Side-chain replacements in a minibinder against a Persicobacter DUF4625 domain-containing protein

Target, the DUF4625 domain-containing protein from Persicobacter: MKKLLFAFVLGTFFSSCSSDDNNDNTVAPEVTINQLADETEEHDGEEMALVEPGEELYLNADITGKNKIASYKFDIHFAGDDHDHRTSSTDVEWSWNKIEELEGDVYEIKIDENIVMVPDEIEGNHIKEGKYHFAVFAIDEFGNETVARQDLLIEHHDHEH

Starting binder, 82 residues: QPLSKEEQINIQSFKNNVKFLMRIVAGKIRAALVQAGAGTEELERRIAEVMEAGRRRLEREEAEFLERLARIRREAAERARQ

Predicted complex (target, then binder):
């Protein structure tokens, strides 16, 4: 019965906390973002990953676990607007996520690819340029979660010079 | 009437977040059953039941949302013809 399964989960959380001889069941995955985007720009004294609207976003990341990795997810959302030289009331926030469900005995995932095409427009409106939050989430077979986060600047660069 | 691009994005994001949560719950149940000495076949069967129930619930909620949206749009179209 579904209720019995949920009640069992709650009781087991407390049991898991009392055992120190099986720490592998509580060891979350490790997530390392090695590189986000192909370009960078100095922003407030820090180097920040940079991608232009209409271009692909590159990711190099490693996900490893002592336990089997069950799933990982990418998430991107708008965080703030501090570079808006051409403000339009019709600019729209862009958000994106993608989930991967894994089958089999996977303890290591290496991501080295363009993960998404950053849109220039959504339904005829330009996306907001500025700071976005990027995150990689990972969950193992025992429900231990970890996240790695990095700021991402999405804006056009004028290359005519 | 088709969903807007923004509506499609929001629905997909919601579904992905629910799937992620279901994986957390299934993992906690797996840990509990391992702690209790459950065999591999029983463990996999119970996890599959939880995941299938969650999937059916998500499909039902999405279908109900789309049906509600379709009703609203039909009613708006009929008012516009009068």
């Amino acid at each position: 019965m579904k209720k019995l399964l949920f009640a069992f989960v709650l009781g087991t959380f407390f049991s898991s906390c009392s055992s120190d001889d099986n720490n592998d069941n509580t060891v979350a995955p490790e997530v390392t973002i090695n590189q986000l985007a192909d370009e960078t720009e100095e922003h407030d004294g820090e180097e920040m990953a940079l991608v232009e609207p209409g271009e692909e976003l590159y990711l190099n990341a490693d996900i490893t676990g002592k336990n089997k990795i069950a799933s990982y997810k990418f998430d991107i959302h708008f965080a703030g607007d501090d570079h808006d030289h051409r403000t339009s009331s019709t600019d729209v926030e862009w958000s994106w996520n993608k989930i991967e469900e894994l089958e089999g005995d996977v303890y290591e995932i290496k991501i080295d690819e363009n993960i998404v095409m950053v849109p220039d427009e959504i339904e005829g409106n330009h996306i907001k340029e500025g700071k976005y939050h990027f995150a990689v989430f990972a969950i193992d077979e025992f429900g231990n979660e970890t996240v790695a986060r990095q700021d991402l600047l999405i804006e056009h660069h004028d290359h005519e010079h | 009437q088709p969903l807007s691009k923004e509506e499609q994005i929001n629905i997909q994001s919601f579904k992905n977040n629910v799937k992620f949560l279901m994986r957390i719950v299934a993992g906690k149940i797996r840990a509990a059953l391992v702690q209790a000495g459950a065999g591999t076949e029983e463990l996999e069967r119970r996890i599959a039941e939880v995941m299938e129930a969650g999937r059916r619930r998500l499909e039902r909620e999405e279908a109900e949302f789309l049906e509600r949206l379709a009703r609203i749009r039909r009613e708006a179209a009929e008012r516009a013809r009068q």

All structures here were computed, and every change in binding is a model's prediction about that variant's interface, not a measurement.

1. The binder's I24, in helix 1, rested against I139 on a target strand and was given the replacement I24L. The predicted outcome was an improvement in binding, and this variant became the current lead. Leucine kept the I139 contact while the binder settled into a new position, with its N17 hydrogen bonding to target N97 and its R23 reaching target S71. Moving the branch away from the backbone probably let the helix sit more comfortably.

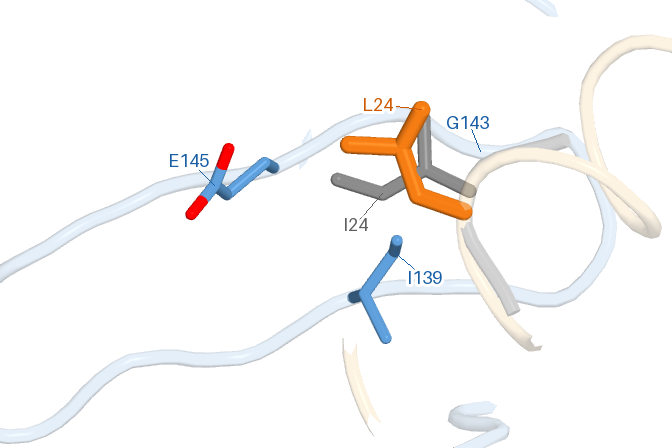
I24L beside target I139, G143 and E145, with the old side chain in gray, the new one in orange and target residues in blue. Only one of the repeated predictions is pictured each time, with dashes for its possible hydrogen bonds; the text follows the consensus of the predictions, so the two can differ.

2. Further along helix 1, V34 only grazed the target's loop residue F142. With V34E, predicted affinity rose sharply, and the replacement was carried forward. Glutamate lay properly against F142 and the binder shifted, bringing its E6, S13 and K19 against target V92, N97 and E101 while giving up some packing elsewhere. The longer side chain may have helped, although the F142 contact alone hardly explains so large a gain.

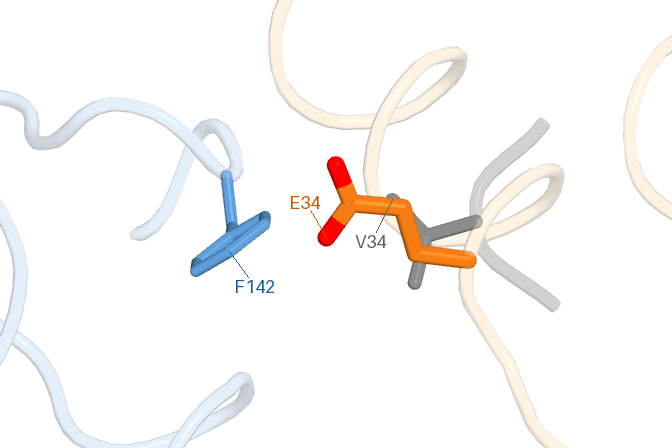
V34E beside target F142.

3. K28 in helix 1, changed in K28I, had lain against target G143 and hydrogen bonded to the backbone of F142 and G143. Predicted affinity decreased relative to the current lead, which was retained. Isoleucine kept the main-chain bond to F142 and found target L10 and F14 as the binder moved, but the bond to G143 disappeared. That polar link to the loop was apparently worth more than the added hydrophobic contact.

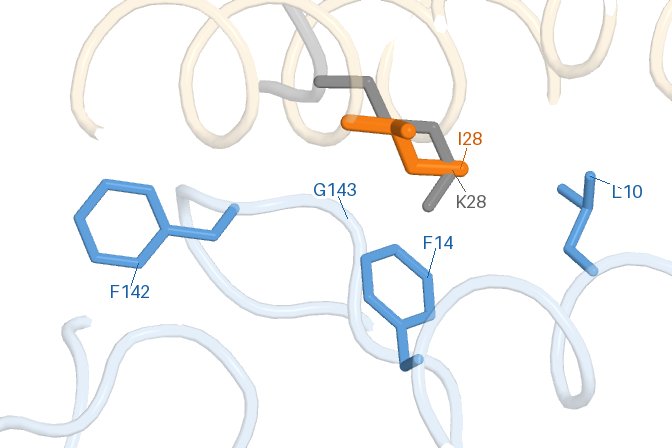
K28I with target L10, F14, F142 and G143.

4. In helix 2, R71 packed against target E93 and formed a salt bridge with it. Incorporating R71F greatly reduced predicted affinity, and the variant was dropped. Phenylalanine found no stable partner, and the binder's E6 and R23 lost touch with target V92 and A70. An aromatic ring cannot pair with a carboxylate, so the loss likely reflected a missing anchor on this acidic loop.

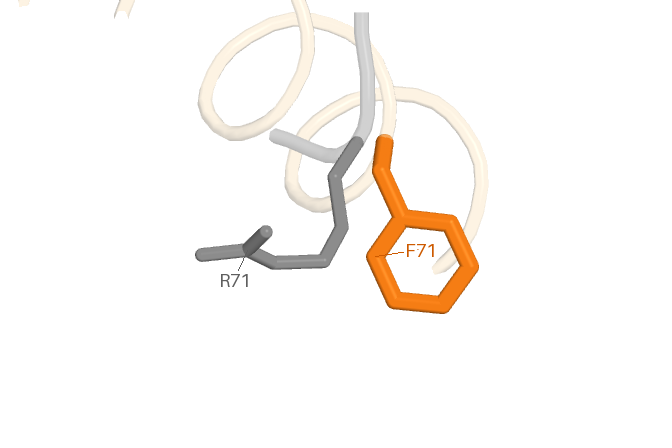
R71F, with the old binder superposed on the new pose and no target residue near enough to draw.

5. N16 in helix 1 hydrogen bonded to both the side chain and backbone of target N97 and touched I99. Following N16Y, the modelled complex showed impaired binding, so asparagine stayed. Tyrosine spread over target N97, K98 and I99 without making those hydrogen bonds, and the binder's S13 came away from N97. The strand seemed to favor a small, well-placed amide over broader coverage.

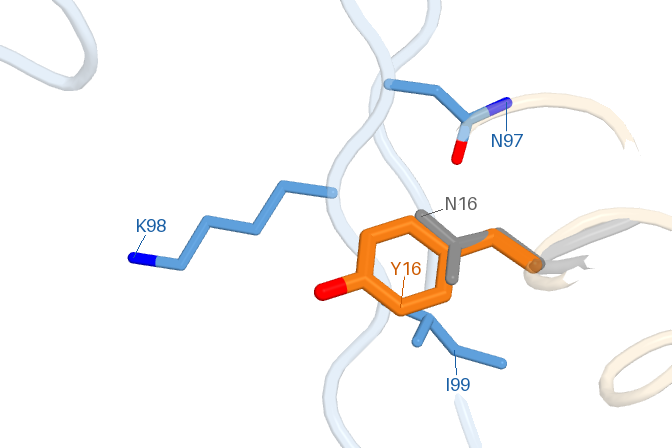
N16Y with target N97, K98 and I99, the old binder superposed on the new pose.

6. The current lead's E34, lying against target F142, had its charge reversed by E34R. The predicted result was a steep decline in binding, and glutamate was kept. Arginine still touched F142, but the binder moved, and its E6, S13 and K19 lost packing on target V92, N97 and I99. Reaching F142 was therefore not enough. One possibility is that glutamate steadied the binder's R30, a helical turn away, which valine could not do and arginine would oppose.

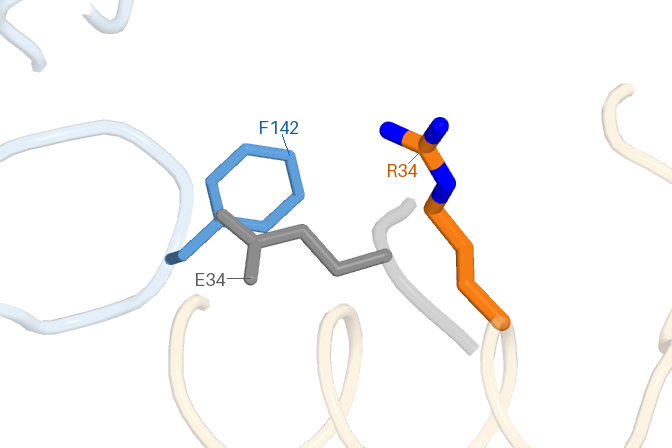
E34R beside target F142, the old binder superposed on the new pose.

7. Near the end of helix 2, R79 leaned on T90 in a target loop. When the binder carried R79T, its predicted affinity fell heavily, and the current lead stood. Threonine made no lasting contact, and the salt bridges from binder R57 to target E145 and from binder R71 to target E93 also vanished. A long side chain here probably helped hold the whole helix against the target.

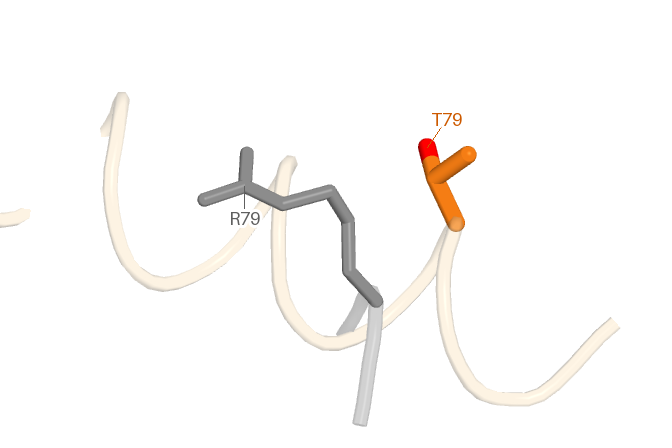
R79T, with the old binder superposed on the new pose and no target residue within drawing range.

8. The same R79, with its contact to target T90, underwent the more conservative replacement R79K. Predicted affinity decreased against the current lead, though less than with threonine, and arginine was retained. Lysine reached T90 and hydrogen bonded to its backbone, but the binder shifted and its Q82 lost a hydrogen bond to target S89. Length and charge appeared to recover only part of what arginine's broad guanidinium group offered.

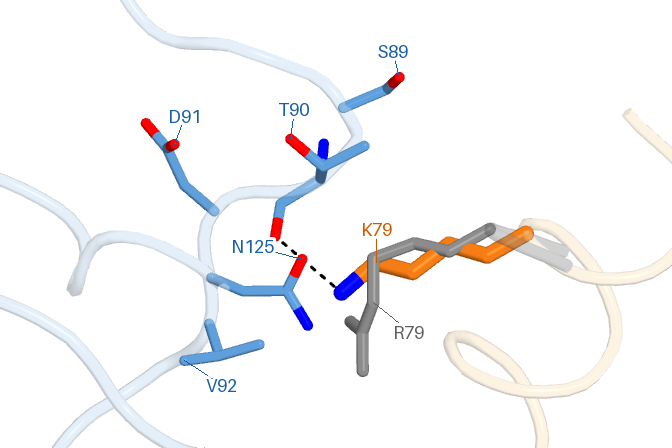
R79K with target S89, T90, D91, V92 and N125, the old binder superposed on the new pose.

9. N17 in helix 1 bridged target K73 and N97 through hydrogen bonds. Introducing N17S left predicted affinity essentially unaltered, and the current lead was kept. Serine held on to K73 alone, while the binder's M51 picked up target F6 and its R23 left target I139. A small polar residue able to engage K73 seemed sufficient.

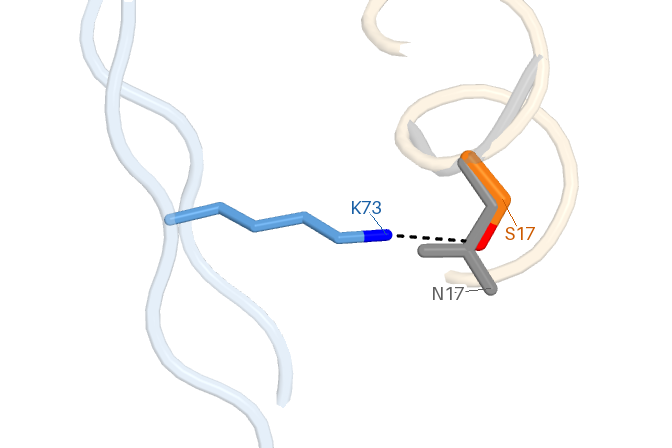
N17S beside target K73.

10. In the current lead, L24 covered target I139, G143 and E145. Following L24Q, the complex showed about the same predicted binding, so leucine remained. In a shifted pose, glutamine still packed on I139 and G143, and it hydrogen bonded to the G143 backbone and to E145. Those bonds plausibly made up for lost hydrophobic character at this partly polar site.

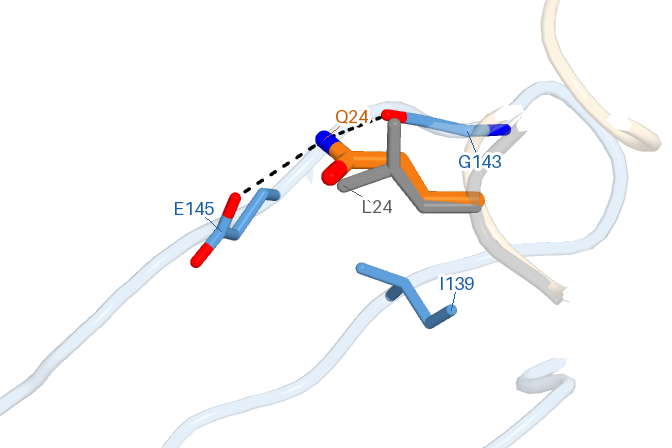
L24Q with target I139, G143 and E145.

11. A charge was placed on that same patch of target I139, G143 and E145 by the binder replacement L24K. The predicted outcome was a large decline, and the variant was set aside. Lysine touched I139 and formed a salt bridge with E145, but it left G143, and the displaced binder lost packing on target V92, N97 and E101. Since leucine and glutamine both served, the site probably preferred a neutral side chain that seated the helix well to an ion pair.

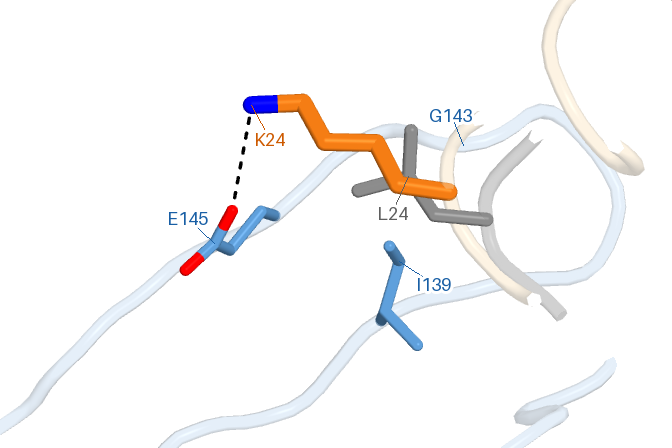
L24K with target I139, G143 and E145.

12. G27 in helix 1 made only glancing contact with the target's E141, F142 and G143 loop. With G27W in the binder, predicted affinity fell substantially, and glycine was kept. Tryptophan packed on target A70, I139 and E141, but the pose changed, the binder's R23 came off A70, and its N16 lost the bond to the N97 backbone. The bulky ring most likely crowded a spot where the helix needed to approach closely.

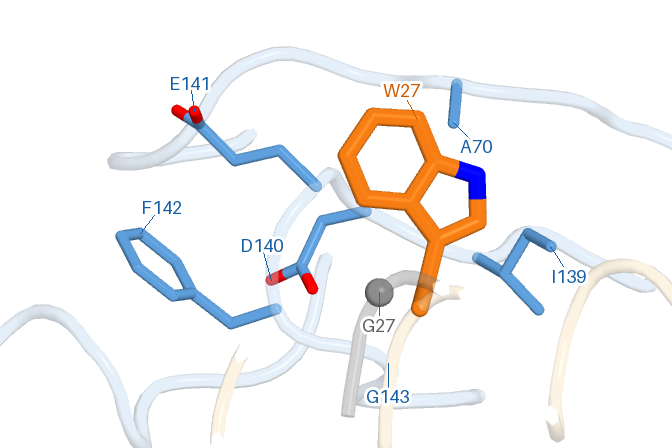
G27W with target A70, I139, D140, E141, F142 and G143.

13. R56 in helix 2 had no persistent contact with the target. After R56V, predicted affinity was maintained near that of the current lead, which stayed in place. Valine made no lasting contact either, consistent with a position that contributed little to the interface.

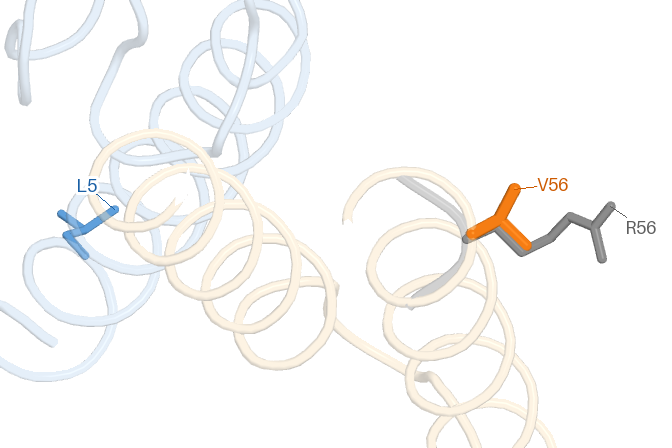
R56V near target L5.

14. One turn along helix 2, R60 likewise had no regular partner on the target. Incorporating R60M made little difference to predicted affinity, and it was not adopted. Methionine stayed out of the interface, although the binder shifted and its R23 lost contact with target I139 and the L102 backbone. Those particular contacts were apparently dispensable.

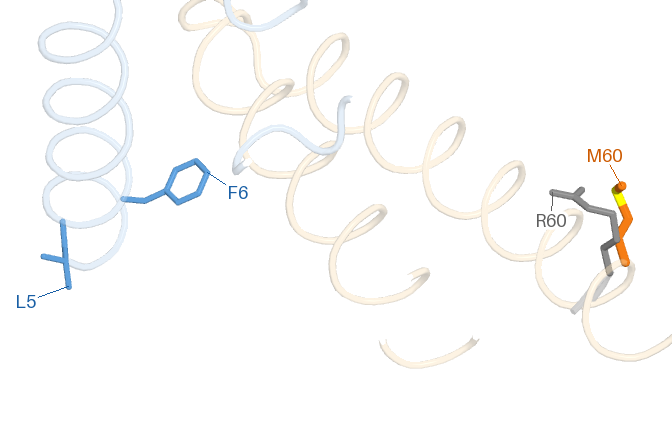
R60M near target L5 and F6.

15. A38 sat in the loop between the binder's helices, without a stable target contact. Following A38P, the complex showed improved predicted binding, and this variant became the current lead. Proline also stayed clear of the target, so contacts did not explain the gain. Its restricted backbone may have stiffened the turn and helped keep the helices in position.

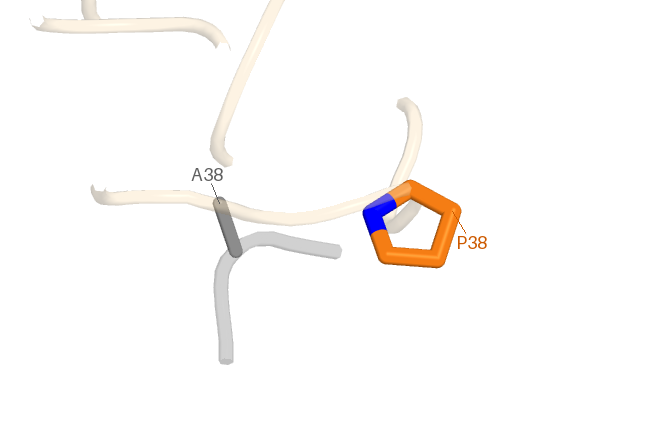
A38P, with the old binder superposed on the new pose and no target residue close enough to show.

16. E75 in helix 2 formed a salt bridge with target K128 while lying near the like-charged target E93. It was shortened by E75D. The prediction was no appreciable change in binding, and glutamate remained. Aspartate lost the bridge and was still close to E93, suggesting that the pairing with K128 added little.

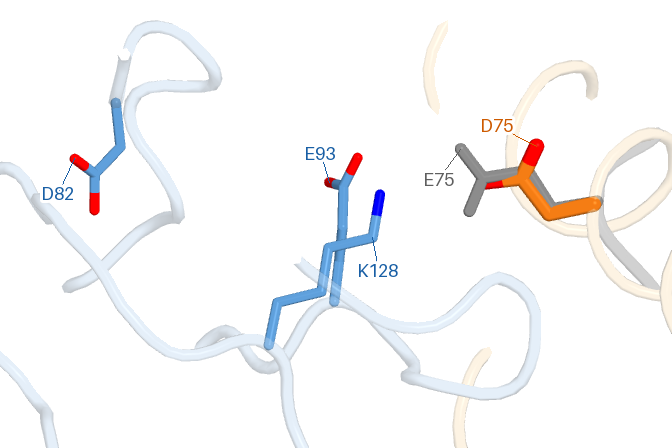
E75D with target D82, E93 and K128.

17. K19 in helix 1 lay across target I99 and E101 and made a salt bridge with the latter. When the binder carried K19D, predicted affinity held roughly steady, and the current lead was unchanged. Aspartate gave up those contacts and put a negative charge near E101, while the binder's R23 came to pack on E101. That arginine may have buffered the charge reversal.

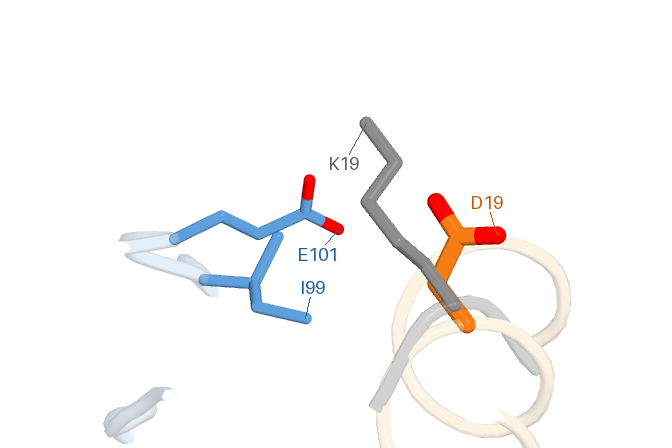
K19D with target I99 and E101.

18. S13 in helix 1 rested on target N97. With S13V, predicted affinity stayed comparable to that of the current lead, and serine was kept. Valine touched target W96 and N97 and hydrogen bonded to N97 through its own backbone, while the binder's N16 lost its bond to the N97 backbone. The gains and losses seemed to cancel.

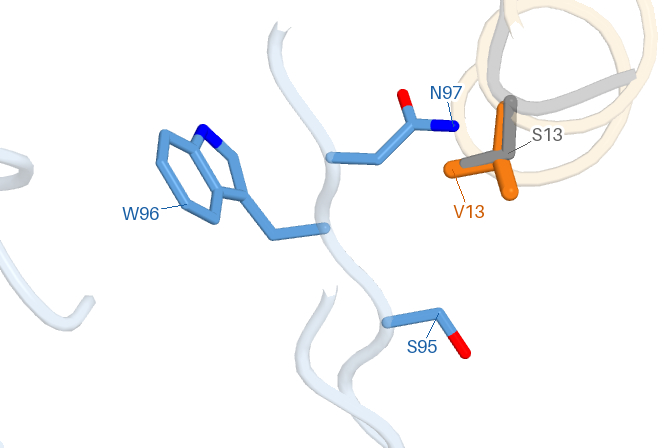
S13V with target S95, W96 and N97.

The best design overall was variant 15, which combined I24L, V34E and A38P. It was predicted to bind far better than the starting binder, and its interface was modelled with confidence.

Its sequence: QPLSKEEQINIQSFKNNVKFLMRLVAGKIRAALEQAGPGTEELERRIAEVMEAGRRRLEREEAEFLERLARIRREAAERARQ

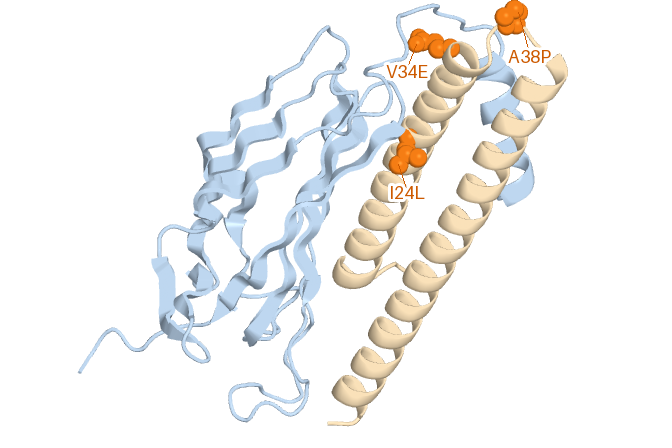
The final complex, with the target in pale blue, the binder in pale orange and the side chains that differ from the start as orange spheres.

For this target, the predictions favored a binder that laid helix 1 across the strands and the E141 to G143 loop. The binder's F20 sat at the center, against target S71, Y72, K73, I99 and F137 through I139, though its role was never tested by replacement. Around it, the preferred binder residues were a hydrogen-bonding asparagine at 16 facing N97, a small polar residue at 17 facing K73, and leucine or glutamine at 24 over I139. Toward the loop, glycine at 27 left room, lysine at 28 bonded to the target backbone, and glutamate at 34 lay against F142.

On helix 2, the predictions favored arginine at both 71 and 79, facing target E93 and T90, and proline at 38 helped in the connecting loop without touching the target. Binder positions 13, 19, 56, 60 and 75 tolerated the replacements tried. The changes to avoid, by these predictions, were bulky aromatics at 16 or 27, positive charge at 24 or 34, isoleucine at 28, and loss of either of those arginines. A new salt bridge or extra packing was often a poor trade when it disturbed how the rest of the binder sat.